Tuning a minibinder against histidyl-tRNA synthetase

The target is a Bacteroidota histidyl-tRNA synthetase, the enzyme that attaches histidine to its tRNA, though this sequence may cover only one domain. The site consists of a strand that the binder pairs with, flanked by helices and loops carrying both hydrophobic and charged side chains.

Target sequence: MKSSLIDVFIFASLNKVMAQKPSIPKGTRDFSPVEVQRRQYVMNTIKHHFEHYGFMPIETPSFENSDTLLGKYGEEGDRLIFKILNNGQYLSKVNDQDLQSKNEYKVSPQISKRALRYDLTVPFARYVVQHQNDIAFPFKRYQIQPVWRADRPQHGRFQEFYQCDAM

Starting minibinder, 67 residues: MKFFQVIVGDFDYKQLEKDNKIARKYKKKIGIEPIIIIRKEEELMSEEGIKEFVKEIEEGLKEVAKS

Folding the sequences together gives this model.
Amino acid sequence: MKSSLIDVFIFASLNKVMAQKPSIPKGTRDFSPVEVQRRQYVMNTIKHHFEHYGFMPIETPSFENSDTLLGKYGEEGDRLIFKILNNGQYLSKVNDQDLQSKNEYKVSPQISKRALRYDLTVPFARYVVQHQNDIAFPFKRYQIQPVWRADRPQHGRFQEFYQCDAM
Amino acid sequence: MKFFQVIVGDFDYKQLEKDNKIARKYKKKIGIEPIIIIRKEEELMSEEGIKEFVKEIEEGLKEVAKS
């Protein structure tokens, strides 16, 4: 009896979810077990070669402060950065004139203080500046992490994909 | 200073090149020259494809090591 109540609750929750026909955002994909194993083999091959040449891994967060990313890639690039809406009452501190005029260029930075990284280079530069007193030089690092770009989704173009950087 | 990057996926090469050109503007501004290797997943389905990929990776890493 003890576990059967939990099982019924889980089953009812799944039925509710399936009634809404699940989907994923355009420009993304799921990976099957075979696809994951293939990707892991490729990434491990790359990882092995980076380490053979003396590069060591770091990781940086998936998102950065918007100020870190914006202005680094030009206006065209800034439009392709996924911005993360602030939690809570995100309109409360927005300039009233900007909001009333519906000026997205001025409003966007006031409601999204964080953004998804566009590449691994800008996050690495931020890492080095922030940790320079603790880094032993020469510093040879690699990163194998996803990046996000808000290009219009099309066949063969993904808004989320991996980069394998060594520098 | 040289920068080594590998990109593997199922993508449109023309659009990826445009997007990388945008990202490259920042790298040029700070004096980083990229060495970029791009492969579709289908190119890595054979032993021959993997051997060519590995060879190109090693050539790129040797170039980075020279700088």

All structures and binding changes here are a computational model's predictions, not laboratory observations. Each step mutates the incumbent, the best binder so far.

Step 1 is F3→K/Y26→F. F3, on the binder's first strand, rests on target D165 and M167, while Y26, on its first helix, lies against target K72, T121 and V122. The pair is predicted to bind worse and is dropped. No reliable pose emerges, so either the added charge or the missing hydroxyl could be responsible.

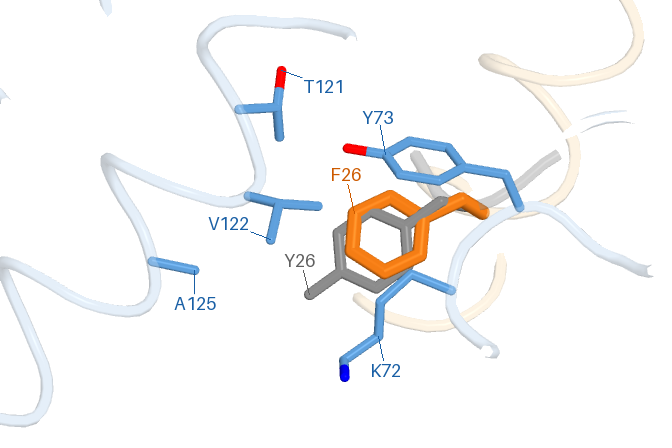
Y26→F, with the old side chain in gray, the new one in orange, and target K72, Y73, T121, V122 and A125 in blue. Dashes in these pictures mark polar contacts in a single prediction; a bond that most other predictions lack is treated as absent in the text.

Step 2, F4→L, changes a strand residue that touches target F50 and shares a backbone hydrogen bond with target A166. It comes out ahead in the prediction and becomes the incumbent. Leucine keeps both interactions, and binder V8 now reaches target V42. The smaller side chain may let the strand settle more comfortably.

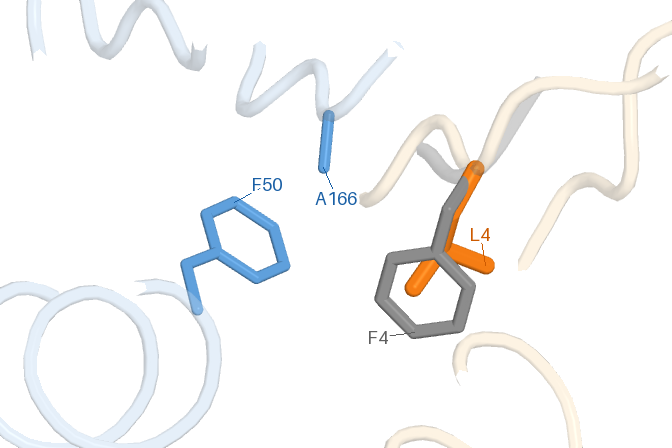
F4→L beside target F50 and A166.

Step 3 makes K2→H/V6→S on the same strand. K2 only grazes target M167, and V6 pairs its backbone with target C164. This is expected to reduce affinity sharply, so the incumbent stays. The binder cannot be placed with confidence. Serine is more polar and less suited to strands than valine, a plausible cause, but the mutations are not separated.

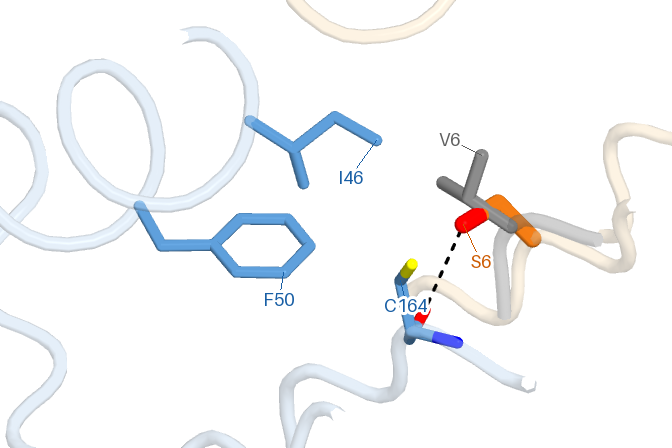
V6→S with target I46, F50 and C164.

Step 4 is I7→Q/V54→H. I7, on the first strand, contacts target F161, and V54, on the third helix, contacts target H49. The variant is predicted to bind better, and both mutations are carried forward. Glutamine lies against target Q163, while histidine keeps the H49 contact and adds a hydrogen bond. Each seems to suit a polar neighbor, though this step cannot divide the credit.

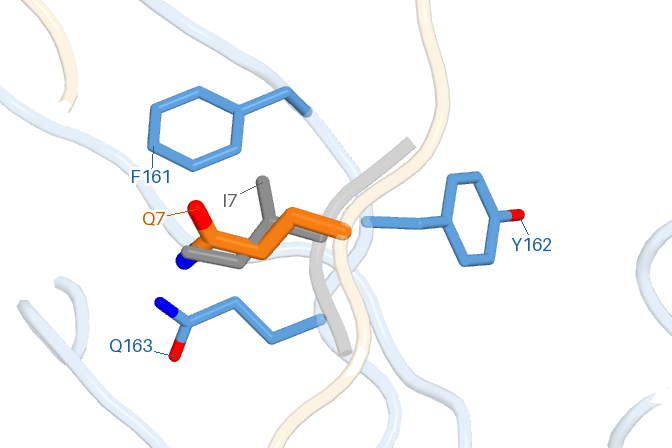
I7→Q alongside target F161, Y162 and Q163.

Step 5, Q5→K, replaces a strand glutamine that hydrogen-bonds to target D165. It falls far behind in the prediction and is discarded. Lysine forms a salt bridge with D165 and a hydrogen bond to target Q163, but the binder's first helix loses interactions with target F161, R149 and E76. Accommodating the longer, charged side chain may disturb that helix.

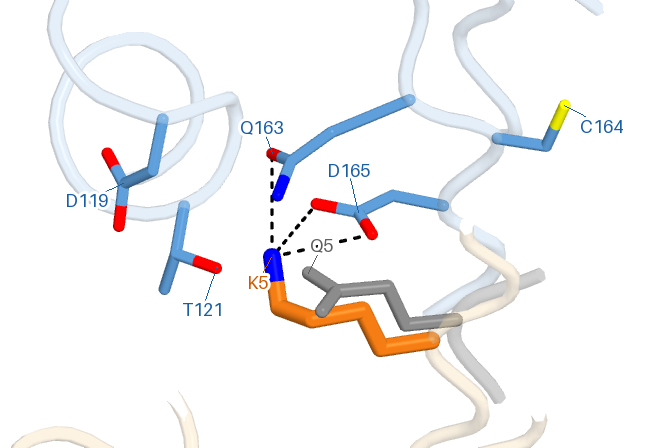
Q5→K among target D119, T121, Q163, C164 and D165.

Step 6 combines D19→M/F53→L. On the first helix, D19 touches target R149 and sits near the like charge of target D151. On the third, F53 leans on target I46. The combination is expected to reduce affinity and is not kept. Methionine removes the repulsion and reaches target F161, but leucine hardly meets I46. The lost packing may outweigh any electrostatic relief.

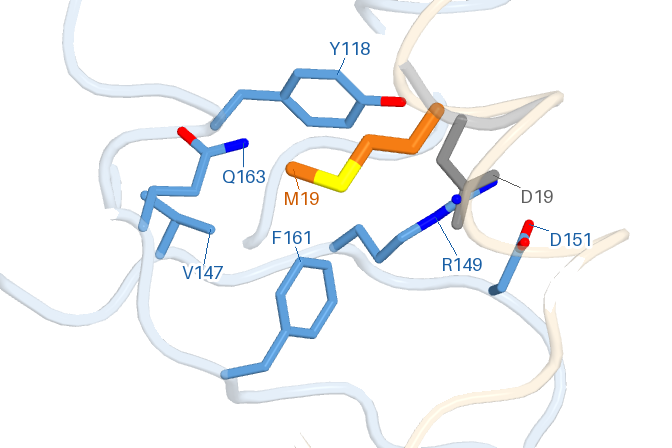
D19→M near target Y118, R149, D151 and F161.

Step 7 is E58→M, at a third-helix glutamate hydrogen-bonded to target H49 and Y53. Predicted binding is about the same, and the incumbent stands. Methionine loses both bonds but still touches H49. Perhaps those bonds are worth little more than the ones glutamate would make with water.

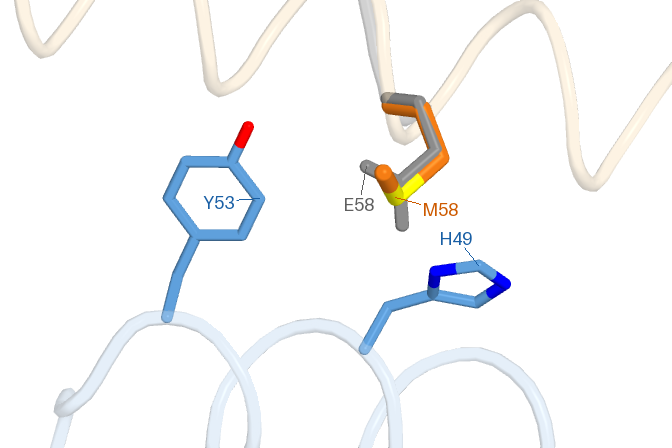
E58→M facing target H49 and Y53.

Step 8, F3→M, returns to the strand residue over target D165 and M167. It is expected to enhance affinity greatly and gives a new incumbent. Methionine keeps both partners, while binder Q7 gains a hydrogen bond to target Q163 and binder F11 meets target F161. A flexible, uncharged chain probably fits here better than a rigid ring, helping the rest of the strand line up.

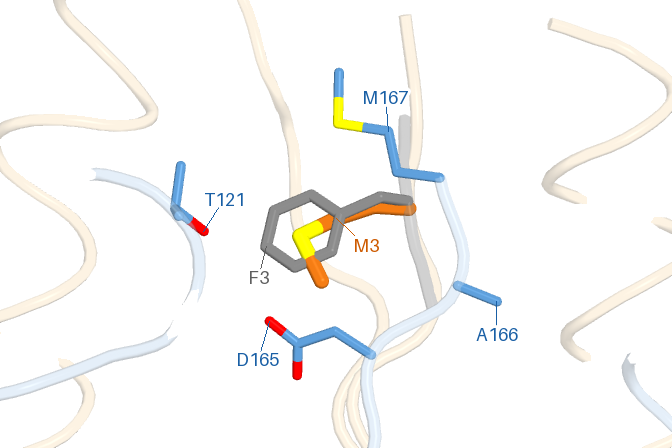
F3→M with target T121, D165, A166 and M167.

Step 9 makes F53→L alone, removing the ring that rests on target I46. This is predicted to bind much worse, so phenylalanine stays. Leucine only brushes target V42 and appears too short to fill the space against the target helix.

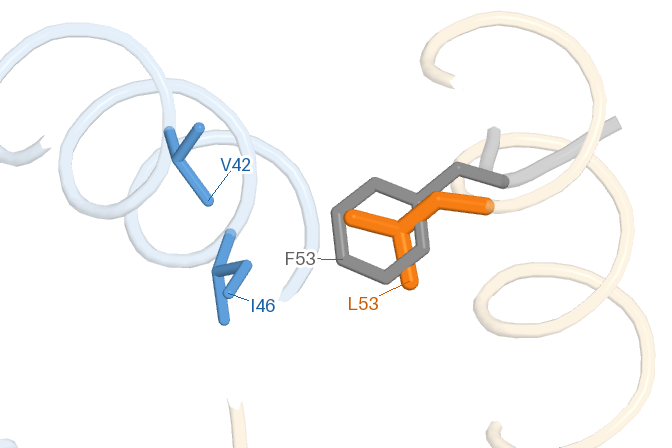
F53→L opposite target V42 and I46.

Step 10 is Y26→M/K27→L, on the first helix. Y26 spans target K72, T121, V122 and A125, while K27 makes a salt bridge with target D119 and a hydrogen bond to T121. The prediction puts the pair far behind the incumbent. Methionine retains only K72, and leucine touches T121 without either polar interaction. Either loss could explain the drop.

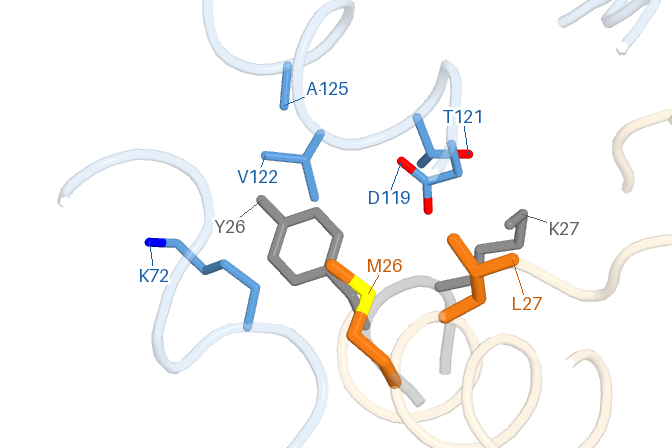
Y26→M/K27→L with target K72, D119, T121, V122 and A125.

Step 11 brings D12→I/A23→M. D12, in a loop, has a backbone hydrogen bond to target G156 and a salt bridge with target R157. A23, on the first helix, sits against target Y118. A large reduction in affinity is expected, and neither mutation is kept. Isoleucine preserves the backbone bond but loses the bridge, and methionine extends to target Y73 and D119 as contacts elsewhere disappear. Lost charge pairing and crowding are both possible causes.

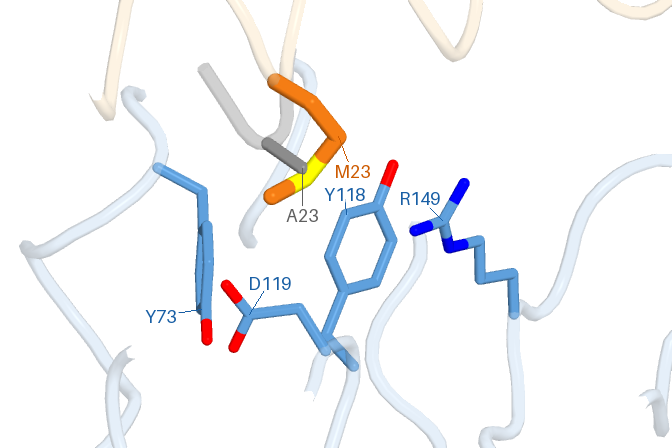
A23→M among target Y73, Y118, D119 and R149.

Step 12, Q7→I, restores the starting residue where glutamine now hydrogen-bonds to target Q163. It comes out behind in the prediction, so Q7 remains. Isoleucine touches target F161 and Q163 but cannot make that bond. This suggests that glutamine helps in its own right, at least alongside binder M3.

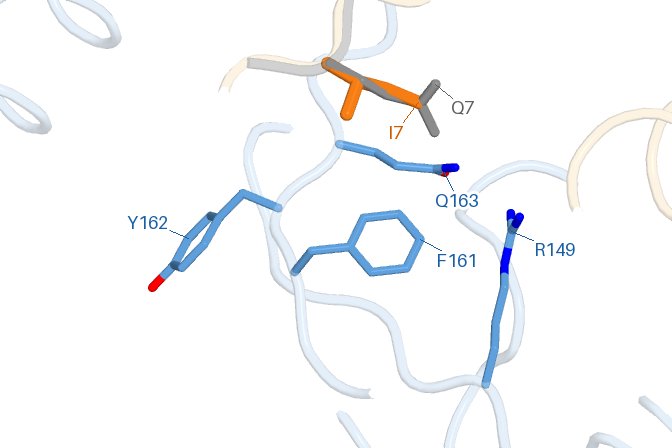
Q7→I near target R149, F161, Y162 and Q163.

Step 13 is I32→M/M45→S. I32, on the second strand, touches target M167, and M45, on the second helix, lies along target R38. The variant is predicted to bind worse and is set aside. The new methionine adds target T121 and F124, but serine holds no lasting contact, and binder I50 leaves target Y41. The cost could come from lost packing at position 45 or a poorer fit at 32.

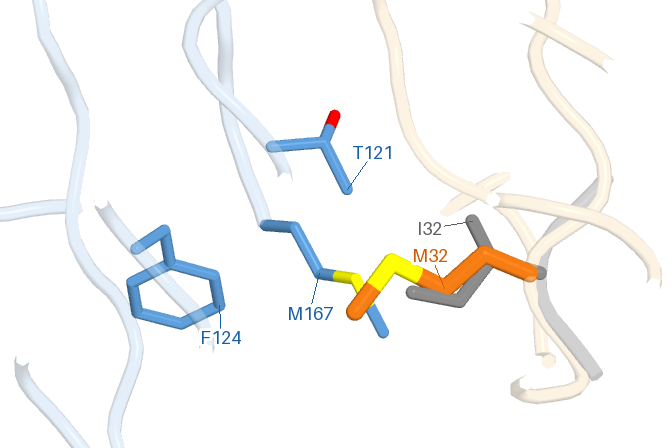
I32→M with target T121, F124 and M167.

Step 14, D10→N, neutralizes a loop residue that skims target G156 and F158. Expected affinity is essentially unchanged, and the incumbent holds. Asparagine makes the same glancing contacts, so the charge probably matters little here.

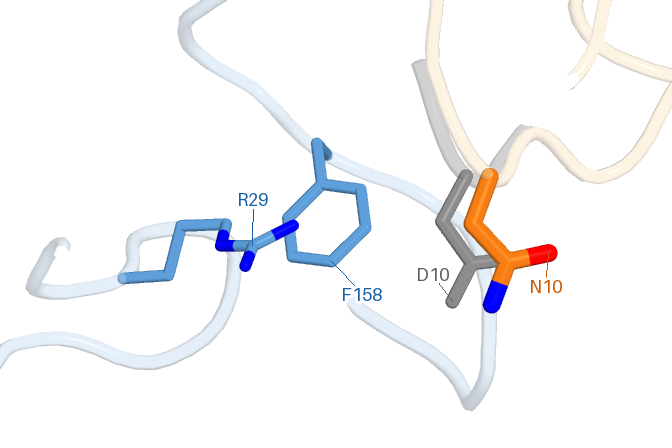
D10→N near target R29 and F158.

Step 15 is A23→L alone, enlarging the side chain that faces target Y118. It is predicted to bind far worse, and alanine stays. Leucine also reaches target Y73 and D119, but binder Q5 and Q7 lose interactions with target Q163, and binder L16 leaves target F161. The extra bulk may act as a wedge that shifts the rest of the interface.

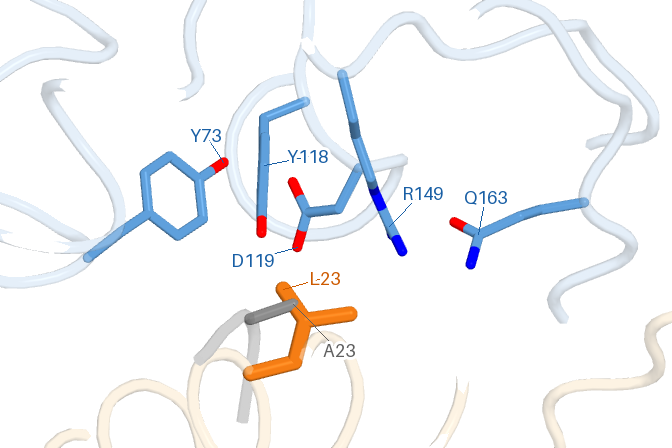
A23→L among target Y73, Y118, D119, R149 and Q163.

Step 16 pairs A23→N/I32→W, at residues touching target Y118 and M167 respectively. It comes out far behind in the prediction and is dropped. Asparagine hydrogen-bonds to target D119, and tryptophan spreads over target T121, F124, A125 and M167. However, binder Q7 and N20 lose their hydrogen bonds to target Q163 and R149. Crowding again seems likely, though either mutation could cause it.

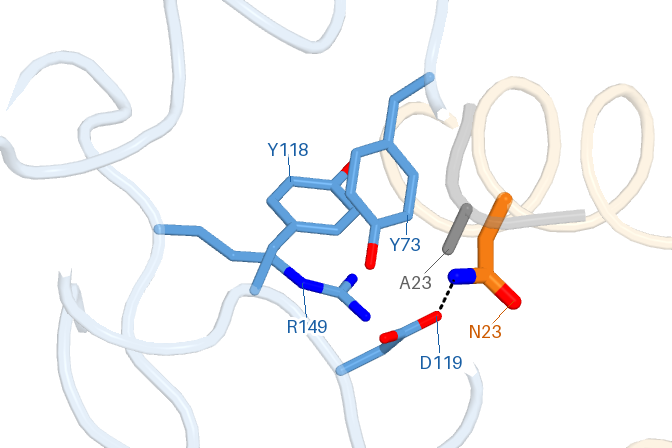
A23→N with target Y73, Y118, D119 and R149.

The best design overall is the incumbent from step 8. It carries F3→M/F4→L/I7→Q/V54→H, has a confidently modelled interface, and is predicted to bind far better than the start.

Final sequence: MKMLQVQVGDFDYKQLEKDNKIARKYKKKIGIEPIIIIRKEEELMSEEGIKEFHKEIEEGLKEVAKS

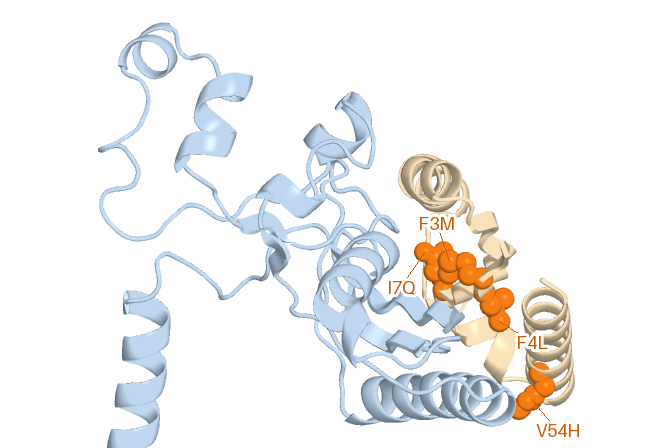
The final complex, with the target in pale blue, the binder in pale orange, and side chains that differ from the start as orange spheres.

Against this target, the predictions favor a binder strand whose backbone pairs with target C164 and A166. Methionine at position 3 and leucine at 4 are preferred to phenylalanine, valine remains at 6, and glutamines at 5 and 7 hydrogen-bond to target Q163. On the binder's helices, they favor a small alanine at 23 against target Y118 and a large phenylalanine at 53 against target I46. Binder D12, Y26, K27, M45 and H54 also look worth keeping for their salt bridges, packing or hydrogen bonds, although their evidence, like that for V6, comes only from paired mutations. Positions 10 and 58 tolerate the replacements tried.

The predictions argue most clearly against lysine at 5, added bulk at 23 and shrinking 53 to leucine. A new salt bridge or extra packing does not appear to pay when it comes at the expense of the contacts around target R149, F161 and Q163.